Designing a minibinder against a bacterial DUF3224 domain-containing protein

Target sequence: MKATGTFELTAFDPTDLQPQPPIATALPVGVTLMTKEYAGEITGRSATLFTAAFDIAGGAGTYIAMESFEGALHGKAGAFNFVHSATTAGTDRTDEFFHIVPASGTADLAGITGTGALSVDATGTHHIWFEYELP

Starting binder sequence: SEEELRRLAEALVEAAEKGNIRVMFEIIEKNKETLRPPPDEEGRRIYRQLQPLVLYSGHGDYREALRR

Structure prediction before any mutation:
């Protein structure tokens, strides 16, 4: 089954978290808390732990995000976790990874598994989909 | 400098709040020297807080906007 939607940030809260002990590299590592709201075949909200190291001037870096989603896929209500990451070298996205965390589903989404993807279009709209299975 | 980085961070936040990816690109391209990770602790703290904003807001298509 494939559920598609869009999302917007409703919270963006940088933190002072960084790796301990401090190790000096060329790029600082940070952690940001985000909240998202979804529309389309995906409805609800998620809370995100977003970690990244990014060369702002050069446009290169990597992020990893772990999220908890609560809402509905095609009207089936529940919650689950999903994880995603991407690397860019300034002109592309590489090493993309997006998975629904097994065993994390609840209610009508209990037993959910699958993959997904996200993208940002030229107008700045964030798109997402889940390609998922239920028992 | 730390002060220059703070001013750029404020401009980038404003552009991000307006969803204006092209303005974010223009700011970054014109200020690359200031947007290098700074050596001082306060500057690096600002940098850590700014980087996810840039990643989230312009990660995919900001390079295409620059070609315009």
């Amino acid at each position: 089954m494939k559920a598609t939607g869009t999302f917007e940030l409703t919270a963006f809260d940088p933190t002072d978290l960084q790796p301990q002990p401090p190790i000096a590299t060329a790029l600082p590592v940070g952690v940001t808390l985000m909240t998202k709201e979804y529309a389309g075949e995906i409805t609800g909200r998620s809370a995100t732990l977003f970690t990244a190291a990014f060369d702002i001037a050069g446009g290169a870096g990597t992020y990893i995000a772990m999220e908890s989603f609560e809402g509905a896929l095609h009207g089936k209500a529940g919650a689950f976790n999903f994880v995603h990451s991407a690397t860019t070298a300034g002109t592309d996205r590489t090493d993309e990874f997006f998975h629904i965390v097994p065993a994390s589903g609840t209610a009508d989404l209990a037993g959910i598994t699958g993959t997904g993807a996200l993208s940002v279009d030229a107008t700045g709209t964030h798109h997402i989909w889940f390609e998922y299975e239920l028992p | 400098s730390e002060e220059e980085l703070r001013r750029l961070a404020e401009a980038l936040v404003e552009a991000a709040e307006k969803g204006n990816i092209r303005v974010m690109f223009e700011i970054i391209e014109k200020n690359k020297e200031t947007l290098r990770p700074p050596p001082d602790e306060e500057g690096r703290r600002i940098y850590r807080q700014l980087q996810p904003l840039v990643l989230y807001s312009g990660h995919g298509d900001y390079r295409e906007a620059l070609r315009r």

Every structure and outcome here is a computed prediction, not an experimental measurement.

1. Q: Would you expect Y47->E and Q49->H to help the starting binder engage the target?
A: No, they are predicted to hinder it severely. Originally, binder Y47 rests against target P28, F54 and I56 and hydrogen-bonds to the backbone of the latter two, while binder Q49 touches target P14. The variant cannot be placed reliably, perhaps because glutamate brings a charge to a nonpolar patch. Both edits are dropped.

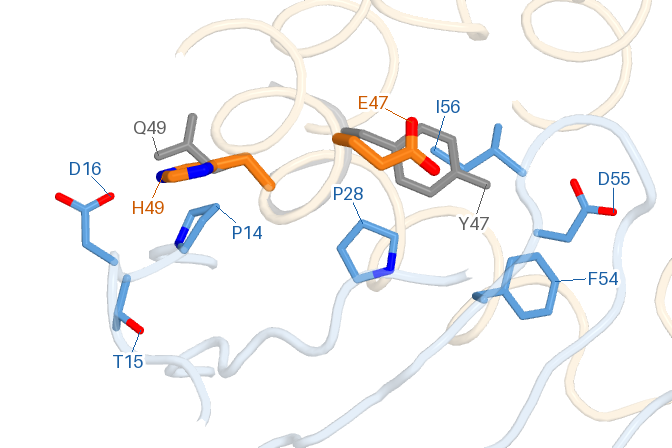
Y47->E and Q49->H near target P14, P28, F54 and I56, with old side chains gray, new ones orange and target residues blue. These views use one predicted model apiece and draw its polar contacts as dashes; only those that persist from model to model count as bonds in the text.

2. Q: Imagine the starting binder with only Y47->I and D61->T. How would its affinity compare?
A: Predicted affinity is comparable. Binder I47 keeps only the contact with target P28, while binder T61 gains a hydrogen bond to the target's V120 backbone and touches its A122. Gains may offset losses. Neither edit is kept.

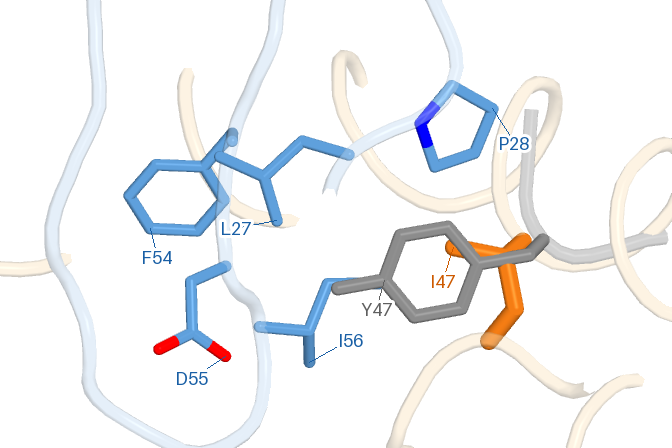
Y47->I near target P28, F54 and I56.

3. Q: Up, down or flat: binding after Q49->R and D61->F?
A: Up, in the prediction. In binder helix 3, R49 adds a salt bridge to target D16 and a hydrogen bond to the target's P14 backbone. In helix 4, a scarcely engaged aspartate becomes a ring nestled against target Y63, A86, T88 and R93. Charge pairing, nonpolar burial or both could account for the gain. Both edits carry forward.

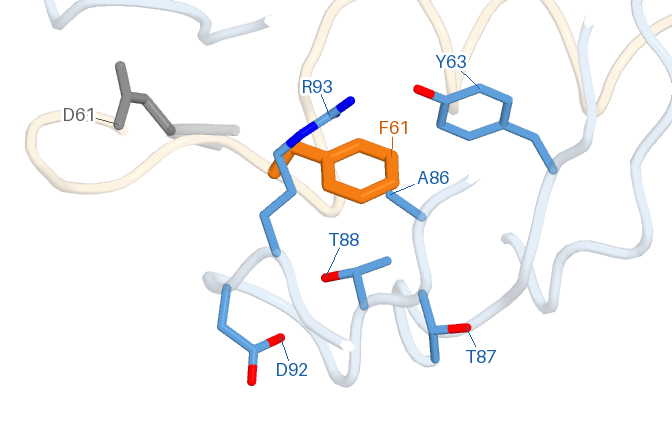
D61->F near target Y63, A86, T88 and R93, with the old binder overlaid on the new pose.

4. Q: How does a design with L55->M and R63->Q bind compared with the best design so far?
A: It is predicted to bind more tightly. At binder position 55, methionine keeps target F54 and Y63 and exchanges target F50 for G61 and T62. Its flexible, unbranched chain may fit better, though the edits are not tested separately. Binder position 63 only grazes the target either way. Both edits are kept.

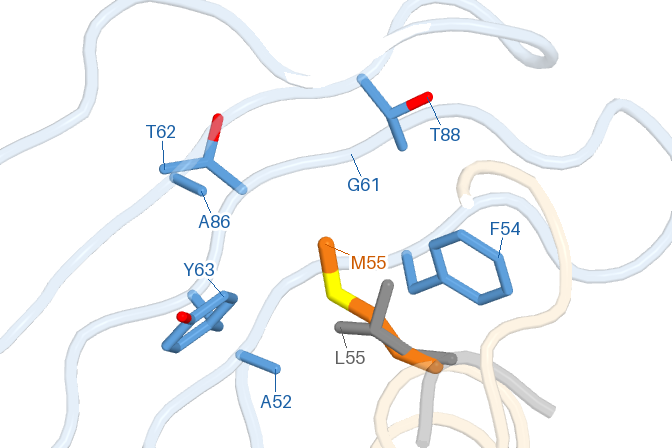
L55->M among target F54, G61, T62 and Y63.

5. Q: Do R49->Q and Q63->R help or hurt?
A: Neither, as modelled. Binder Q49 still touches target P14 and replaces the salt bridge to target D16 with a hydrogen bond, so a neutral donor may suffice. Binder R63 gains a hydrogen bond to the target's G58 backbone, which could also compensate. Neither edit is kept.

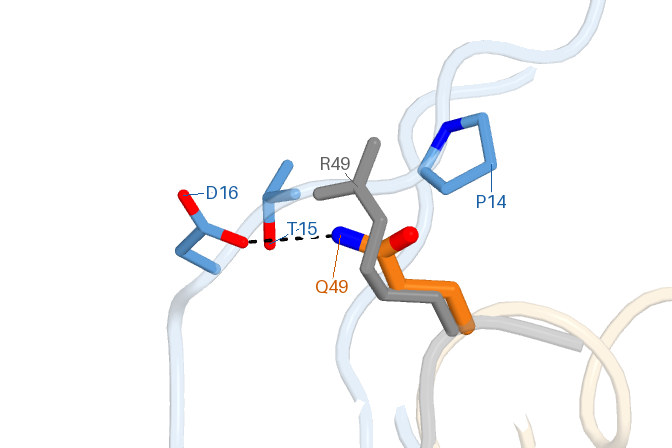
R49->Q beside target P14, T15 and D16.

6. Q: Would you expect I21->V and P39->A to help the binder engage?
A: No, they are predicted to hinder it. Neither binder position, in helix 2 and the following loop, holds a steady target contact before or after. Elsewhere, binder Q51, G60 and F61 lose contacts with target A52, T91 and T88, respectively, for no evident local reason. The edits are dropped.

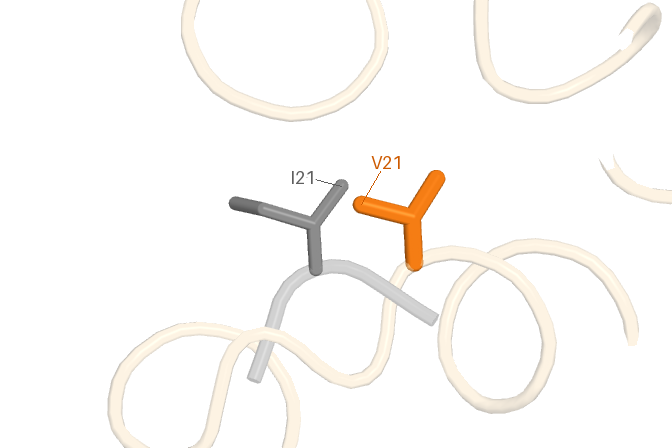
I21->V, with no target residue near enough to draw.

7. Q: Imagine the best design so far with only P37->N and L53->M. How would its affinity compare?
A: Computed affinity is roughly unchanged. Binder M53 touches target F12 as leucine does, a conservative nonpolar swap. Binder loop position 37 lets go of target P28, and binder R44 loses its contacts. New links from binder R36 to target A57 and binder R48 to target D16 may compensate. Neither edit carries forward.

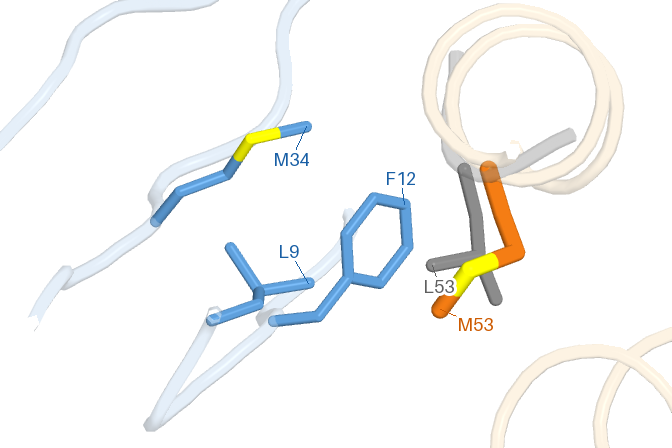
L53->M near target L9, F12 and M34.

8. Q: Up, down or flat: binding after I21->V, H59->I and Y62->H?
A: Predicted binding goes up. Where binder Y62 simply touches target V120, histidine also hydrogen-bonds to its backbone and reaches target D121 and A122. Binder I59 gives up target F54, and binder V21 only skims the surface. Binder G60 and Q63 gain hydrogen bonds to target backbone, suggesting that helix 4 seats better. All three edits are kept, with individual credit unresolved.

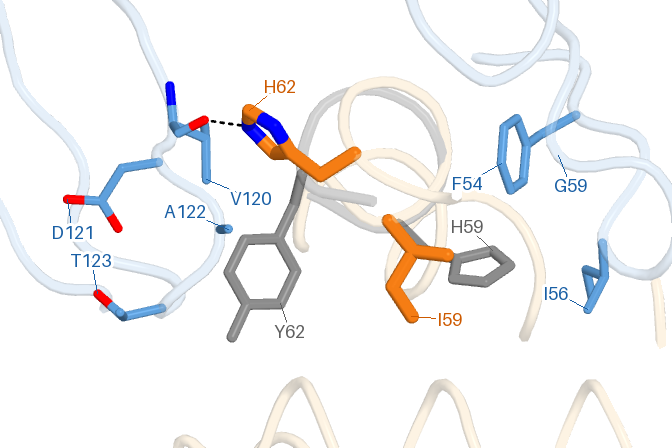
Y62->H and H59->I near target F54, V120, D121 and A122.

9. Q: How does a design with Q51->M and Y56->K bind compared with the best design so far?
A: More weakly, by prediction. Methionine preserves much of binder Q51's packing but cannot replace its amide's hydrogen bonds to the backbone of target P28, A52 and F54. Binder Y56 lies against target F7, L9, M34, F50 and H126, whereas lysine reaches only target L9 and F12. Either loss could matter, and both edits are dropped.

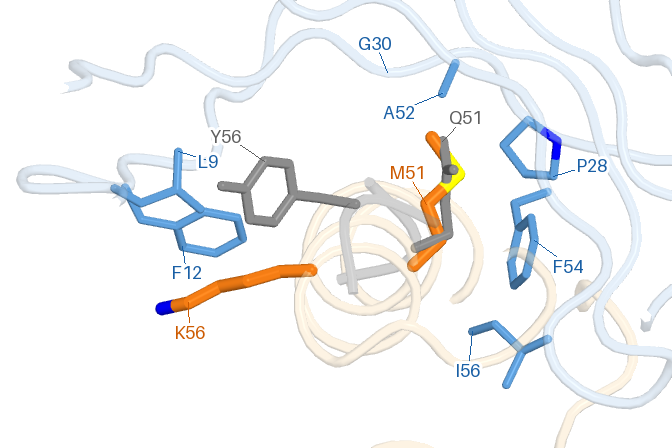
Q51->M and Y56->K near target L9, F12, P28, A52 and F54.

10. Q: Do P39->A and E64->D help or hurt?
A: They help, as modelled. In binder helix 4, the shorter D64 settles against target T91, which glutamate only brushes. Binder A39, like the proline, has no lasting target contact, and binder P37 and R45 lose some packing. These small shifts do not clearly explain the gain. Both edits carry forward.

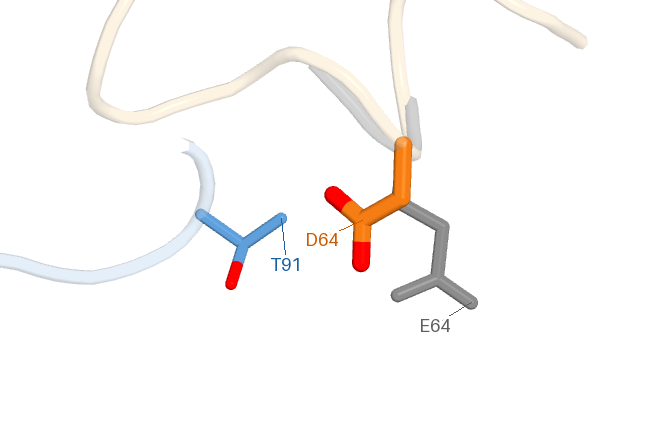
E64->D beside target T91.

11. Q: Would you expect Y47->L and Q51->M to help the binder engage?
A: No, predicted engagement falls sharply. Binder L47 hardly reaches target I56, and although binder M51 still packs, neither new side chain hydrogen-bonds to the target. Removing both sets of bonds probably leaves backbone groups at target P28, A52, F54 and I56 without partners. The edits are dropped.

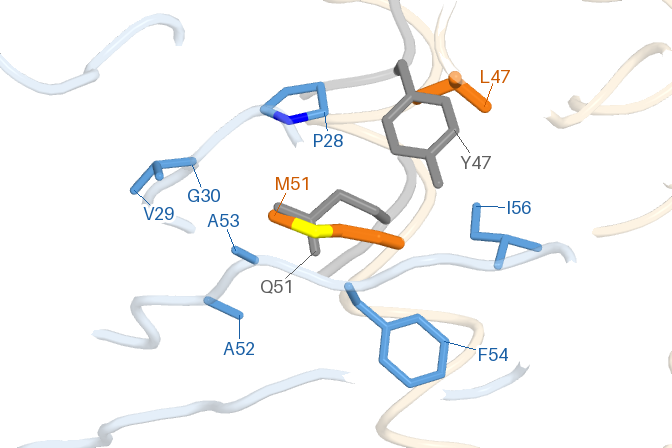
Q51->M and Y47->L near target P28, A52, F54 and I56.

12. Q: Imagine the best design so far with only P37->D, R48->K and R49->E. How would its affinity compare?
A: Predicted affinity is far lower, with no dependable bound arrangement. Beforehand, binder P37 grazes a target loop, binder R48 lies along target Q18 and P28 through G30, and binder R49 pairs with target D16. Glutamate may repel that aspartate, though the other edits could contribute. None is kept.

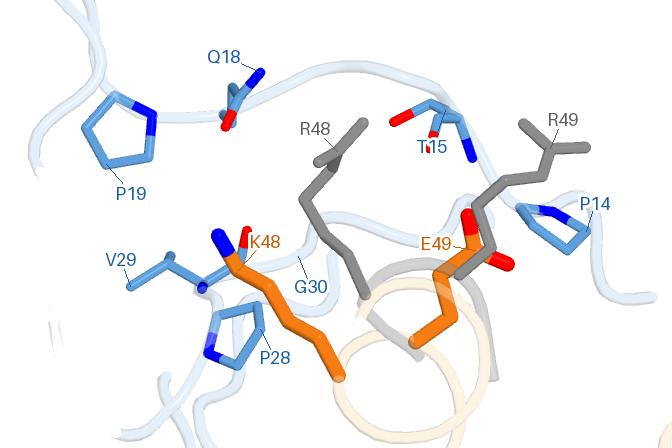
R48->K and R49->E, overlaid on the earlier pose, near target P14, Q18 and P28.

13. Q: Up, down or flat: binding after R49->V, V54->I and D64->A?
A: Down, in the prediction. Binder V49 retains target P14 but cannot pair with target D16, and binder A64 loses target T91. Binder I54 still meets target F54 and I56, yet binder Y47 and Q51 lose some hydrogen bonding. Lost polar contacts or added bulk may be responsible. All three edits are dropped.

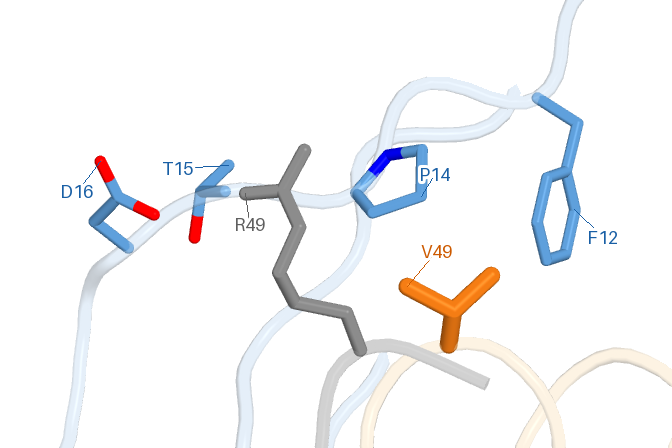
R49->V near target F12, P14 and D16.

14. Q: How does a design with L50->D, L53->T and L66->F bind compared with the best design so far?
A: It is predicted to bind far more weakly, and its placement is uncertain. Binder L50 and L53 ordinarily cover target I56 and F12, respectively, while binder L66 just brushes target A122. Shorter, more polar side chains at 50 and 53 probably suit those greasy partners poorly. No edit is kept.

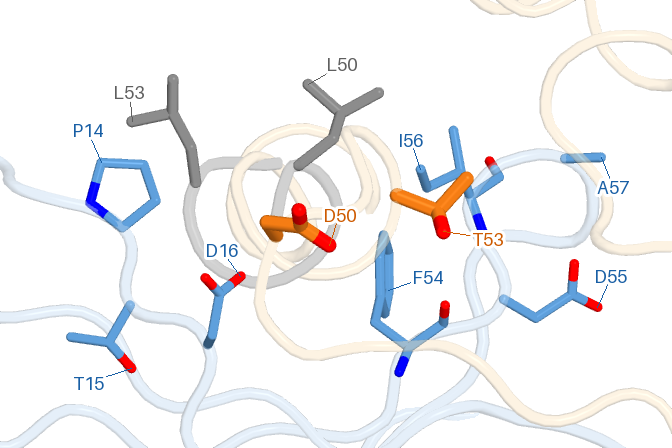
L53->T and L50->D, overlaid on the earlier pose, near target P14, F54 and I56.

15. Q: Do K32->E and M55->E help or hurt?
A: They hurt greatly in the prediction, leaving no trustworthy complex. Before the edits, binder K32 touches target A57, and binder M55 fills a site lined by target F50, F54 and Y63. Burying a carboxylate among those rings is likely costly, although the charge reversal at 32 may contribute. Both edits are dropped.

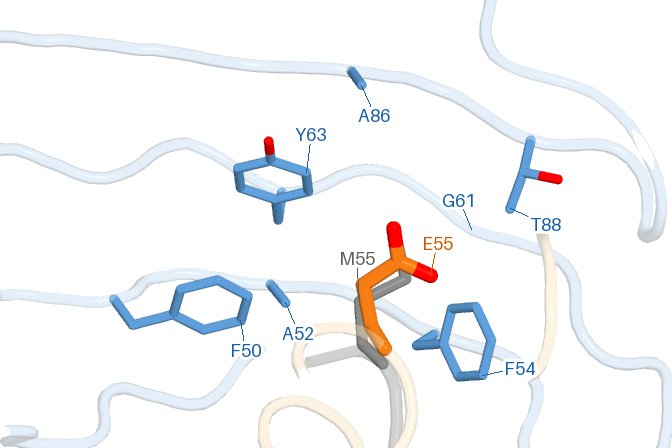
M55->E among target F50, F54 and Y63.

16. Q: Would you expect R44->K and M55->L to help the binder engage?
A: No, weaker engagement is predicted. Binder K44 loses arginine's hydrogen bond to the target's T25 backbone and most contact with its P28. Binder L55 keeps its aromatic neighbors but misses target A52, G61 and T62. This agrees with design 4 in suggesting that methionine fits better. Neither edit is kept.

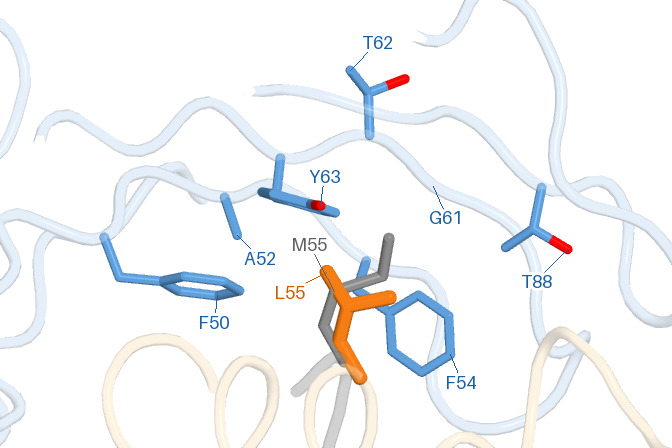
M55->L near target F50, A52, F54, G61, T62 and Y63.

17. Q: Imagine the best design so far with only L35->A, R44->P and L53->Y. How would its affinity compare?
A: Computed affinity is far lower, and no reliable pose emerges. The original binder residues contact target I56, the T25 loop and F12, respectively. Alanine offers less nonpolar surface, proline may distort helix 3, and tyrosine may crowd its site, but these effects cannot be separated. All are dropped.

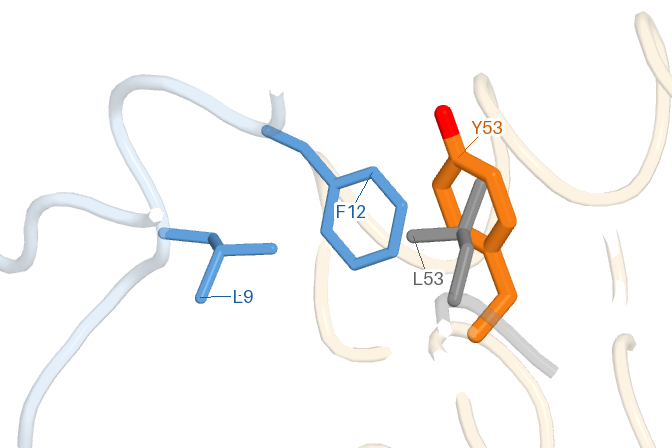
L53->Y beside target L9 and F12.

18. Q: Up, down or flat: binding after R44->L, Q51->F and Q63->Y?
A: Far down, as modelled, with no convincing placement. All three original binder side chains hydrogen-bond to target backbone: R44 to target T25, Q51 to target P28, A52 and F54, and Q63 to target G58 and G90. Leucine and bulky rings probably cannot reproduce that network. None is kept.

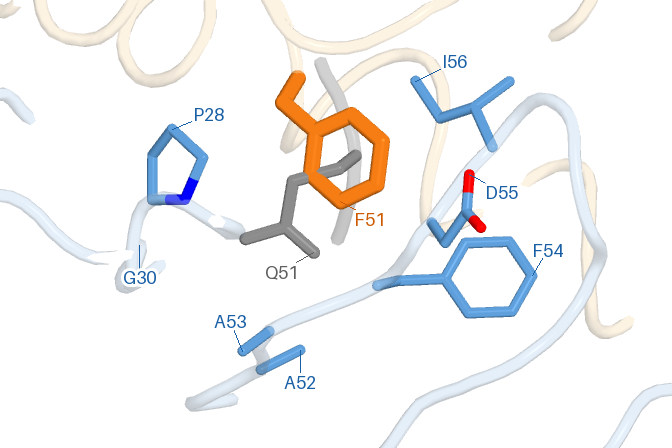
Q51->F, overlaid on the earlier pose, near target P28, A52 and F54.

Design 10 is the overall best and is predicted to bind far better than the start. It carries I21->V, P39->A, Q49->R, L55->M, H59->I, D61->F, Y62->H, R63->Q and E64->D.

Final binder sequence: SEEELRRLAEALVEAAEKGNVRVMFEIIEKNKETLRPPADEEGRRIYRRLQPLVMYSGIGFHQDALRR

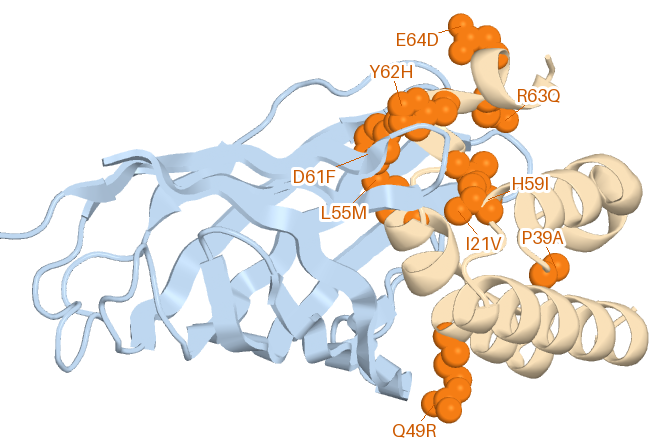
The final complex, with the target pale blue, the binder pale orange and side chains that differ from the start as orange spheres.

What does this target want? Because edits come in groups, individual preferences are inferences. The predictions favor a binder whose helix 3 covers nonpolar patches: L50 and V54 against target I56, leucine or methionine at 53 against target F12, M55 among target F50, F54 and Y63, and aromatic Y56 near target F7, L9 and M34. They also favor hydrogen bonds to target backbone from binder R44, Y47 and Q51, although those from 44 or 47 can be lost when other contacts appear. Binder position 49 suits arginine or glutamine facing target D16.

In binder helix 4, the predictions favor aromatic F61 against target A86, T88 and R93, hydrogen bonds from G60, H62 and Q63 to target backbone, and a short D64 beside target T91. They disfavor acidic side chains at binder positions 47, 49, 50 and 55, nonpolar replacements for Q51, and probably proline at 44.